A surface that mixes carboxylates with exposed hydrophobic side chains poses a chemical problem: a binder has to cover the greasy parts without stripping water from charges it cannot pair. The target here, an HNH nuclease domain-containing protein from Vibrio parahaemolyticus, presents such a surface along an acidic helix and its neighboring loops. The binder is an antibody Fv.

Target sequence: MRWEHNKAHSYRLAKNIIKKTGQCRPKNVAAHHIVSWKDIRAAKSRMRLSAFRIDIDSAENGVFLPRWNKHVPHSQMVQAYSHSCIHTSFYYLNVEHLLENTIAQDADREDIVEVLEDIGDDLKMGIFPITRKIRANEIAV

Starting design: VH: QVQLQESGPELVKPGASVKISCKASGYTYFFDKDSWVKQSNGKSLEWIGIILSFADRTNYNQKFKGKATLTVDQASSTAYMQLNSLTSEDSAVYYCVRRINQSRRRAYWGQGTTLTVSS VL: DIVLTQSPSSIYASLGERVTLTCKASQDIGNYLNWFQQKPGKSPKTLIYRASNLADGVPSRFSGGGSGQDYSLTISSLEFEDIGIYYCLQIDVVPLTFGGGTRLEIK

Computed backbone of the complex, before any changes:
């Protein structure tokens, strides 16, 4: 049952990414949900996406990453994190903090989509913070 | 209003190093990304790399690995680029380009720093 | 690396004329293309992001279009202040790469 749900969400996300970009799926990748559809650490972030009517499997909430550490550096995204190494407590906290800070500044749906796309780009570039919490002086408040 | 102020023009000898600064003011931000761009002969543009304001996490154009080193001072909202082992081919105008999450429609450009490497 | 080819290399046009610049990518870049303007002696200014979205503070006479490999920037009615060099930039694939620019002059 859980394996069937995992496969369905990953499949829908991958299809949506391909449809949006018009580009073929790279070899040796996983479709990564920026806000996880299942992990309890993403529960608040899922509620926020739902509130802004953003489908969890939409392309905007997705990015292809190298599937395993053995696939990095990946030929098409040479500095990307592997999907297998990004599921840290700091990852979930930092995604949540970026969403909450944006919402606190009177965000609309496009603002939330832009934050998701920025996170995806930073993951592909290997620069999204996964080993520490974003500090308060880096957040506008 | 957002302002990016780069350090002033540099005239240096071959083999030297230089450190260019880019200080931001006029906004409240929560997740800054600073890119650096080289403009040669007033036209040819090349992306050097990007750095996040709070971390030493960078992505460099392979062409500039070993040539450029990007750092930030979070407390002063200042990004730095150090260029090493300078040659005449490093003579160019260097721009910092900062994307601010709250400014969802525009990257902001510094005024440019002219570097002249002369023997 | 993705090569962006801008054409024409120069445009000489009259005030009020409609002007169209093109940018061709060496592969599909999925609308991850920005346009920016560099006026003489000035730093660059972003005009269009994500192929068609007008940046804040940019006059409505500017518009962007295209998809896949083929993109365009249009100025509906040319003004004196539009003199400068226009660049496209792809932000789909690292390294980020620029077009060679199109110089716009007034007759």
């Amino acid at each position: 049952m859980r394996w069937e749900h995992n496969k369905a969400h990953s499949y829908r996300l991958a299809k949506n990414i391909i449809k949006k970009t018009g580009q073929c799926r790279p070899k040796n990748v996983a479709a990564h949900h920026i806000v996880s559809w299942k992990d309890i650490r993403a529960a608040k972030s899922r509620m926020r996406l739902s509130a802004f009517r953003i489908d969890i499997d939409s392309a905007e909430n997705g990015v292809f990453l190298p599937r395993w550490n053995k696939h990095v550096p990946h030929s098409q995204m040479v500095q990307a994190y592997s999907h297998s190494c990004i599921h840290t407590s700091f990852y979930y906290l930092n995604v949540e903090h970026l969403l909450e800070n944006t919402i606190a500044q009177d965000a609309d749906r496009e603002d939330i989509v832009e934050v998701l796309e920025d996170i995806g780009d930073d993951l592909k570039m290997g620069i999204f913070p996964i080993t520490r919490k974003i500090r308060a002086n880096e957040i506008a408040v | 209003q957002v302002q990016l102020q780069e350090s002033g023009p540099e005239l240096v000898k071959p083999g030297a190093s230089v450190k260019i600064s880019c200080k931001a003011s006029g906004y409240t931000y929560f997740f800054d990304k600073d890119s650096w761009v080289k403009q040669s002969n007033g036209k040819s543009l090349e992306w050097i790399g990007i750095i996040l304001s709070f971390a030493d996490r960078t992505n460099y154009n392979q062409k500039f690995k070993g040539k450029a080193t990007l750092t930030v001072d979070q407390a002063s909202s200042t990004a730095y680029m150090q260029l090493n082992s300078l040659t005449s081919e490093d003579s160019a105008v260097y721009y910092c380009v900062r994307r601010i999450n709250q400014s969802r429609r525009r990257a902001y450009w510094g005024q440019g720093t002219t570097l002249t490497v002369s023997s | 690396d993705i090569v962006l080819t801008q054409s024409p290399s120069s445009i000489y046009a009259s005030l009020g004329e409609r002007v169209t610049l093109t940018c061709k990518a060496s592969q599909d870049i999925g609308n991850y293309l920005n346009w920016f303007q560099q006026k003489p002696g000035k730093s660059p200014k972003t005009l269009i992001y994500r192929a068609s979205n007008l940046a804040d503070g940019v006059p409505s006479r500017f518009s962007g279009g295209g998809s896949g490999q083929d993109y365009s920037l249009t100025i509906s009615s040319l003004e004196f202040e539009d003199i400068g060099i226009y660049y496209c930039l792809q932000i789909d694939v690292v390294p980020l790469t620029f077009g060679g620019g199109t110089r716009l002059e007034i007759k």

All structures and binding outcomes here are computed predictions, and none comes from an experiment. Binder residues carry HC (heavy chain) or LC (light chain), unprefixed residues belong to the target, and numbering runs sequentially along each chain. Each mutant is made from, and compared with, the best design so far, called the reference.

Does HC Arg57Pro/HC Asn59Ile/LC Arg50Leu impair predicted binding? In the starting design, HC Arg57 contacts Tyr81 and Ile127, HC Asn59 hydrogen-bonds to Gln79 and the Met125 backbone, and LC Arg50 pairs with Glu117 near Lys20.

Result: Yes, predicted binding is severely impaired. No reliable pose emerges, so the loss cannot be traced to any one contact.

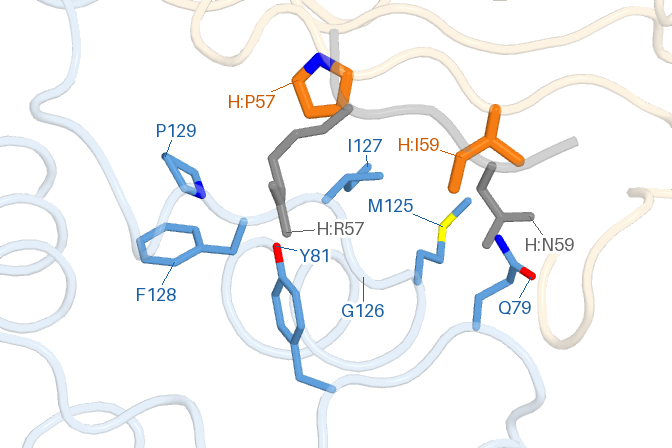
HC Arg57Pro/HC Asn59Ile near Gln79, Tyr81 and Ile127, with old side chains gray, new ones orange and target residues blue. These views use one predicted model apiece and draw its polar contacts as dashes; the discussion ignores those that don't recur across predictions.

Suppose HC Leu52Asp/HC Asn59Gln/LC Val94Leu were present. Would the Fv be a poorer binder? HC Leu52 rests on Ile127 and LC Val94 on Met125, whose backbone bonds to HC Asn59.

Result: Yes, a poorer one in the prediction. The pose is uncertain. Placing a carboxylate against Ile127 may be costly, but the other mutations could also contribute.

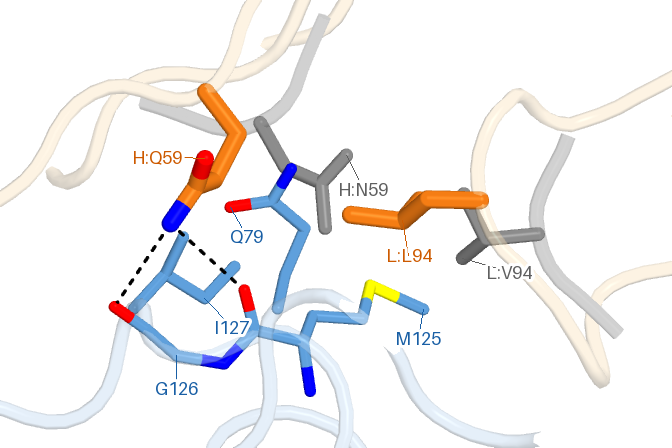
HC Asn59Gln/LC Val94Leu beside Gln79, Met125 and Ile127.

Is HC Phe54Leu better, worse or the same as the reference? The HC Phe54 ring, in CDR-H2, lies against Pro129 and Ile134.

Result: Far better by prediction, and this mutant becomes the reference. HC Leu54 contacts Arg135, HC Phe31 gains Phe128, and hydrogen bonding to Gln79 passes from HC Asn59 and HC Tyr60 to the HC Thr58 backbone. The smaller aliphatic side chain probably lets the loop settle more comfortably.

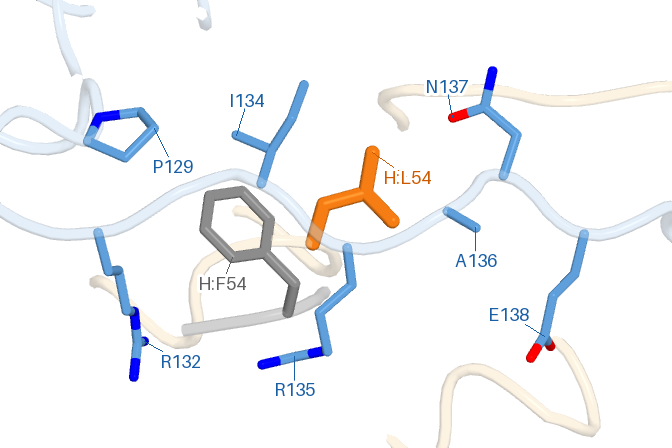
HC Phe54Leu among Pro129, Ile134 and Arg135.

Is binding lost with HC Gln102Met? In CDR-H3, HC Gln102 hydrogen-bonds to the target's Thr102 and touches Val115.

Result: Yes, predicted binding declines. The methionine reaches Leu98, Val115, Asp118 and Ile119, while HC Arg105 trades its salt bridge with Glu114 for one with Asp111. The extra packing may come at the price of disturbing the rest of the loop.

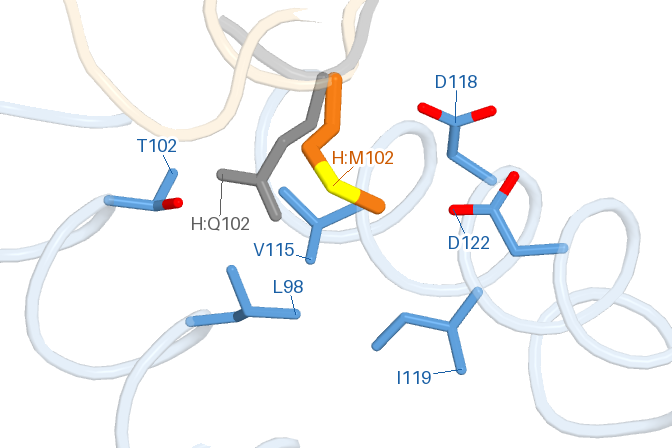
HC Gln102Met with the target's Leu98, Thr102, Val115 and Asp118.

Does HC Tyr29Asn/LC Ile29Leu/LC Asp92Tyr impair binding? HC Tyr29 lies on Glu138 and Ala140, LC Ile29 grazes Gln23, and LC Asp92 bonds to Gln23 and forms a salt bridge with Lys124.

Result: Yes, modelled binding is greatly impaired. The pose shifts, LC Tyr92 meets Gln76 and Met77, the other new residues make little contact, and HC Ile50 leaves Met125 and Ile127. Losing both the salt bridge and this packing plausibly matters.

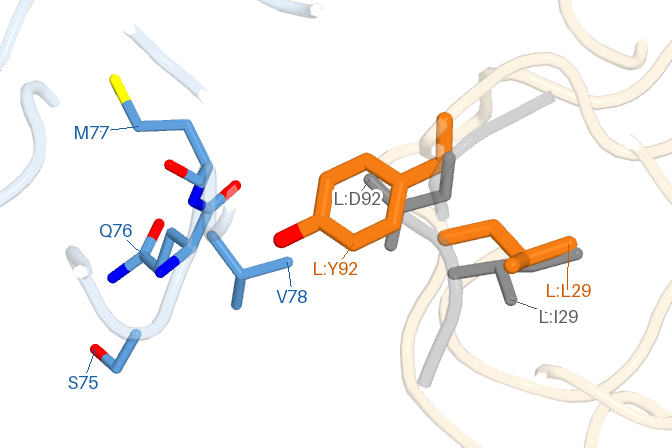
LC Asp92Tyr/LC Ile29Leu with Gln76 and Met77, the old binder overlaid on the new pose.

Suppose LC Val94Leu were present alone. Would the Fv be a poorer binder? LC Val94, in CDR-L3, sits against Met125.

Result: Yes, it is predicted to be a much poorer one. Leucine still touches Met125, but HC Ile50 loses Ile127, and the bonds from HC Thr58 to Gln79 and HC Gln74 to Arg135 disappear. Space here seems tight enough that one extra carbon unsettles the heavy chain's fit.

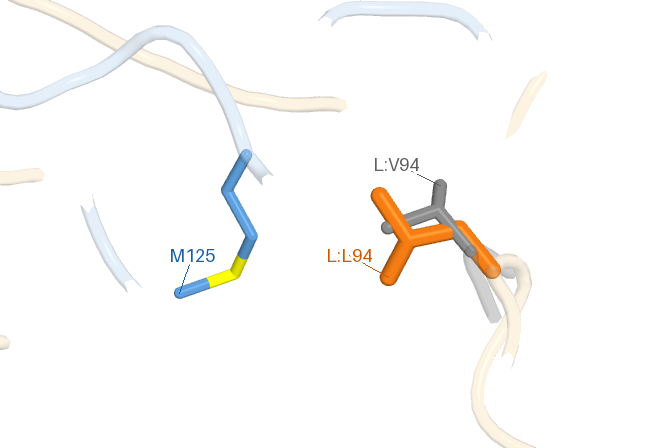
LC Val94Leu against Met125.

Is HC Phe31Asp better, worse or the same as the reference? HC Phe31, in CDR-H1, nestles among Leu98, Phe128, Pro129 and Ile134.

Result: Far worse, as computed. Aspartate keeps only Ile134. A small charged group probably cannot replace a ring in this hydrophobic cluster, where it is also expensive to dehydrate.

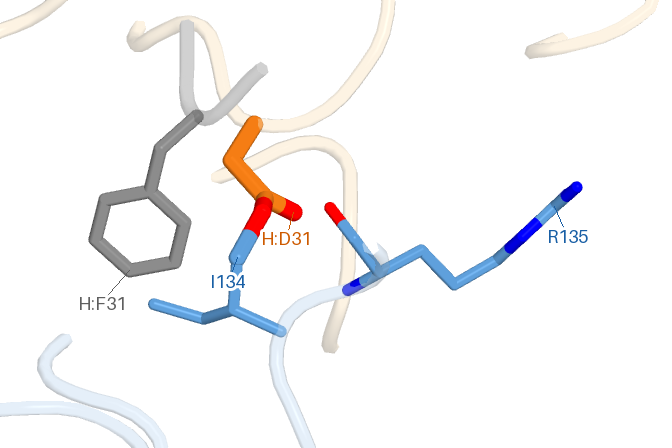
HC Phe31Asp near Ile134 and Arg135, the old binder overlaid on the new pose.

Is binding lost with HC Ser53Arg/LC Gly30Phe/LC Val93Leu? These residues only brush the target: HC Ser53 at Arg135, LC Gly30 at Thr21 and Gln23, and LC Val93 at Gln76.

Result: Yes, modelled binding declines. LC Phe30 contacts Gln23 and Gln76, LC Leu93 contacts Gln76 and Met77, and HC Arg53 finds no lasting partner. The pose shifts, parting HC Phe31 from Ile134 and breaking the HC Thr58 bond to Gln79, so the added bulk may displace more useful contacts.

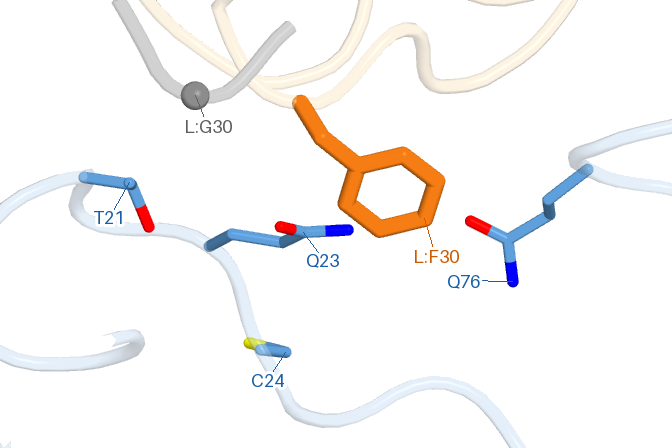
LC Gly30Phe beside Thr21, Gln23 and Gln76.

Does HC Asn101Thr/HC Gln102Pro/HC Arg106Leu impair binding? Of these CDR-H3 residues, only HC Gln102 steadily engages the target, at Thr102 and Val115.

Result: No, it improves predicted binding, and all three mutations join the reference. HC Thr101 lies against Glu114, Val115 and Asp118, hydrogen-bonding to the last. HC Pro102 meets Thr102, Asp111 and Glu114, while HC Leu106 has no regular partner. HC Phe31 moves from Phe128 and Ile134 to Val115, Asp118 and Ile119. A stiffer loop may fit the helix better, though no single mutation can take the credit.

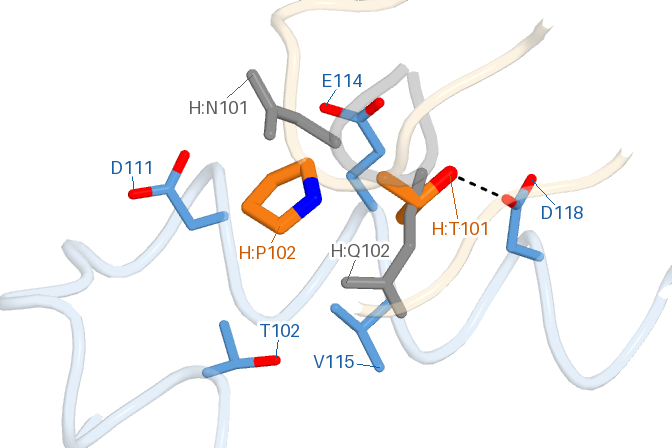
HC Asn101Thr/HC Gln102Pro along Asp111, Glu114, Val115 and Asp118, the old binder overlaid on the new pose.

Suppose LC Asp92Gln were present. Would the Fv be a poorer binder? LC Asp92 bonds to Gln23 and holds Lys124 through a salt bridge and a backbone hydrogen bond.

Result: Yes, a poorer one is predicted. Glutamine keeps Gln23 but loses both links to Lys124, and LC Arg50 loses its bridge to Glu117. The negative charge appears to supply something a neutral amide cannot.

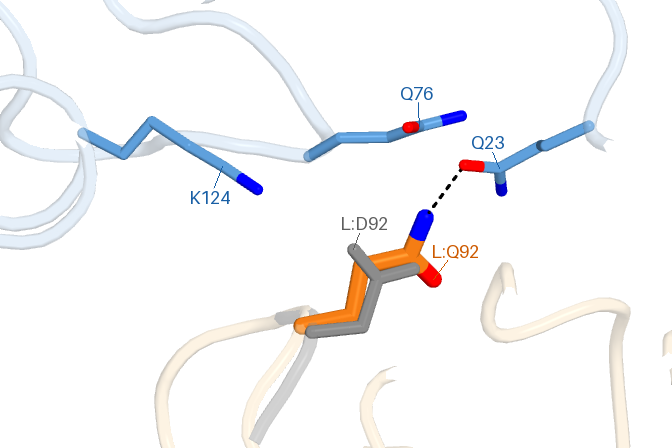
LC Asp92Gln with Gln23, Gln76 and Lys124.

Is HC Tyr27Phe/HC Arg57Gly/HC Asn59Gly better, worse or the same as the reference? HC Tyr27 skims Ala140. HC Arg57 contacts Tyr81, Ile127 and Pro129 and bonds to the Gly126 and Ile127 backbone, while HC Asn59 engages Gln79 and Met125.

Result: Far worse in the prediction. The glycines hardly reach the target, HC Phe27 makes no stable contact, and HC Phe31 loses Val115, Asp118 and Ile119. Removing two side chains probably leaves a gap and loosens CDR-H2.

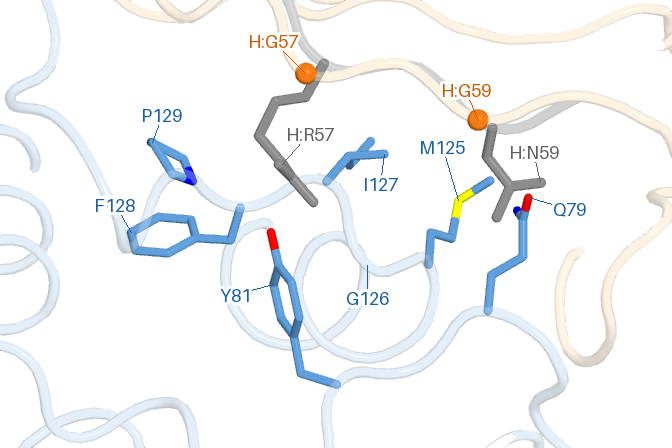
HC Arg57Gly/HC Asn59Gly facing Gln79, Tyr81, Ile127 and Pro129.

Is binding lost with LC Tyr32Arg? LC Tyr32, in CDR-L1, leans on Thr21.

Result: No, predicted binding is roughly preserved, and the reference stays unchanged. Arginine forms a salt bridge with Asp121 but sits near the positive Lys124, so the gain may be cancelled by repulsion and lost packing.

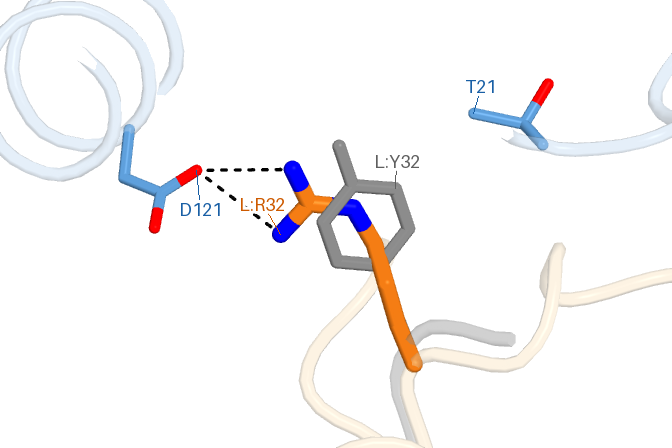
LC Tyr32Arg with Thr21 and Asp121.

Does HC Ser103His/LC Gly30His/LC Arg50Leu impair binding? The HC Ser103 backbone bonds to Glu114, LC Gly30 grazes Thr21 and Gln23, and LC Arg50, though near Lys20, pairs with Glu117 and Asp121.

Result: Yes, computed binding is badly impaired. LC His30 gains contacts with Thr21 and Gln23, but HC His103 loses the backbone bond and LC Leu50 has no steady partner. Giving up links to the acidic helix is a likely cause.

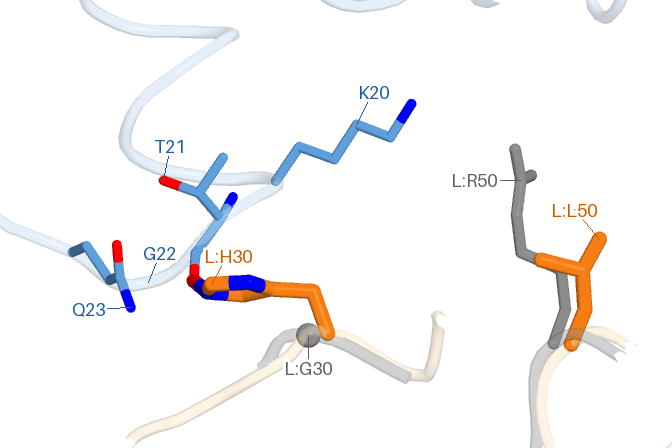
LC Gly30His/LC Arg50Leu near Lys20, Thr21 and Gln23, the old binder overlaid on the new pose.

Suppose HC Thr28Val/HC Phe31Tyr/HC Thr101His were present. Would the Fv be a poorer binder? HC Thr28 lightly touches the target's tail, HC Phe31 contacts Leu98, Val115, Asp118 and Ile119, and HC Thr101 rests on the helix, bonded to Asp118.

Result: Yes, a poorer one as modelled. HC Val28 meets Ile139 and HC Tyr31 bonds to Asp122, but HC His101 retains only Val115. The lost threonine contacts may outweigh the gains, although this mutant does not isolate them.

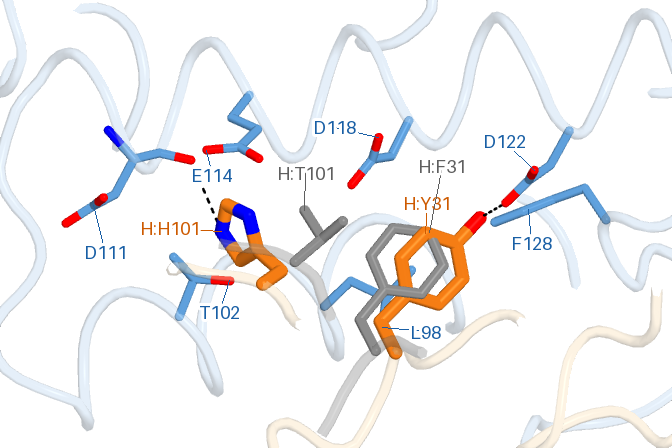
HC Phe31Tyr/HC Thr101His among Leu98, Glu114, Asp118 and Asp122.

Is HC Phe31Tyr/HC Arg57Leu/LC Tyr32Arg better, worse or the same as the reference? HC Phe31 lies against Leu98 and the acidic helix, HC Arg57 spans Tyr81, Ile127 and Pro129, and LC Tyr32 touches Thr21.

Result: Better by prediction, and all three mutations are carried forward. HC Tyr31 keeps most of the ring's packing and hydrogen-bonds to Asp122 and the backbone of Asp118 and Ile119. HC Leu57 covers Ile127, Phe128 and Pro129, and LC Arg32 pairs with Asp121. Since LC Tyr32Arg alone changes little, the gain probably involves one or both heavy-chain mutations.

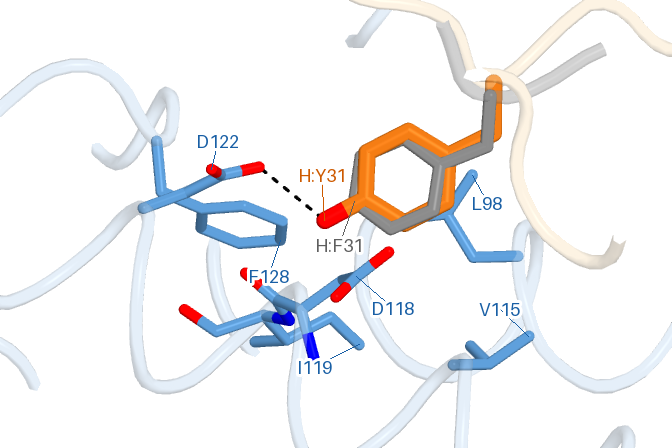
HC Phe31Tyr with Leu98, Asp118, Ile119 and Asp122.

Is binding lost with HC Tyr27Phe/HC Leu57Ala/LC Asp28Glu? HC Tyr27 now has no consistent contact, HC Leu57 covers Ile127 through Pro129, and the LC Asp28 backbone bonds to Gln23.

Result: Yes, predicted binding declines. HC Ala57 reaches only Ile127, HC Phe27 and LC Glu28 make glancing contacts, and HC Lys33 loses its bridge to Asp118. Thinner coverage of the hydrophobic loop may be part of the cost.

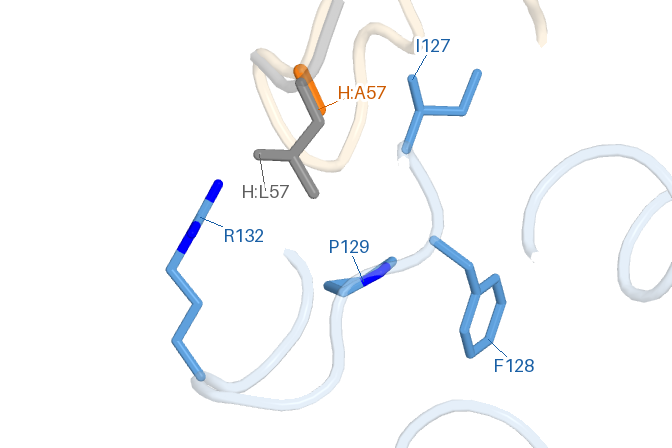
HC Leu57Ala beside Ile127, Phe128 and Pro129.

Does HC Leu54Ile/LC Ile29Gln/LC Arg32Asn impair binding? HC Leu54 now touches Ile134 and shares a backbone hydrogen bond with Arg135, LC Ile29 brushes Gln23, and LC Arg32 pairs with Asp121 near Lys124.

Result: No; predicted binding is left about intact, and the reference is kept. HC Ile54 reproduces the leucine's contacts, LC Gln29 stays marginal, and LC Asn32 disengages. LC Asp92 loses Lys124, perhaps offset by new links from HC Thr28 to Gln105 and HC Arg105 to Asp118.

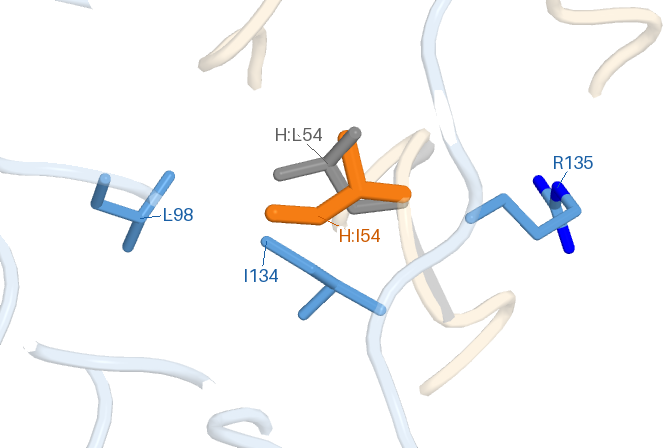
HC Leu54Ile near Leu98, Ile134 and Arg135.

The best design overall carries HC Phe31Tyr/HC Phe54Leu/HC Arg57Leu/HC Asn101Thr/HC Gln102Pro/HC Arg106Leu/LC Tyr32Arg. It is predicted to bind far better than the starting design, with a confidently modelled interface.

Final design: VH: QVQLQESGPELVKPGASVKISCKASGYTYFYDKDSWVKQSNGKSLEWIGIILSLADLTNYNQKFKGKATLTVDQASSTAYMQLNSLTSEDSAVYYCVRRITPSRRLAYWGQGTTLTVSS VL: DIVLTQSPSSIYASLGERVTLTCKASQDIGNRLNWFQQKPGKSPKTLIYRASNLADGVPSRFSGGGSGQDYSLTISSLEFEDIGIYYCLQIDVVPLTFGGGTRLEIK

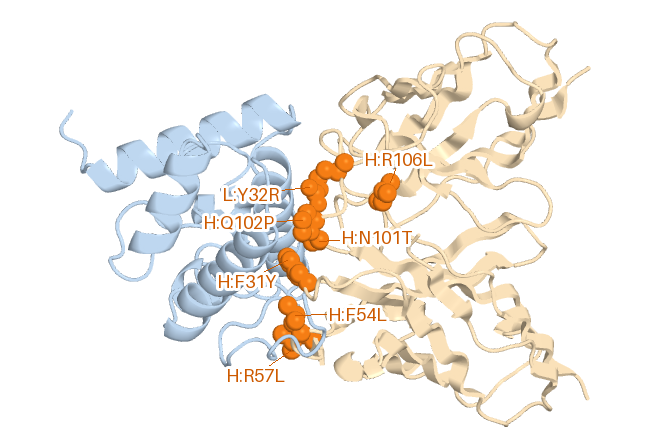
The whole final complex, with the target pale blue, the binder pale orange and side chains that differ from the start as orange spheres.

Against this target's hydrophobic patches, the predictions favor closely sized side chains. They favor an aromatic ring at HC position 31, where tyrosine can also bond to Asp122, and leucine or isoleucine at HC position 54. HC Ile50, HC Leu52, HC Leu57 and LC Val94 cover the stretch from Met125 to Pro129, with HC Asn59 bonding to its backbone.

Along the acidic helix, the favored design supplies positive partners: HC Lys33 for Asp118 and Asp122, HC Arg99 for Glu114 and Asp118, and HC Arg105 and LC Arg50 for Glu117. Compact HC Thr101 and HC Pro102 fit against that helix, though, like HC Leu57, they are supported only as part of a combination. A carboxylate is preferred at LC position 92, facing Lys124, whereas LC position 32 is tolerant.

The predictions argue against aspartate at HC position 31, methionine at HC position 102 and leucine at LC position 94. Combined mutants also caution against trimming HC positions 57 and 59, removing the charge of LC Arg50, and adding bulk at the rim. A new contact seems to help only when it does not displace a better one.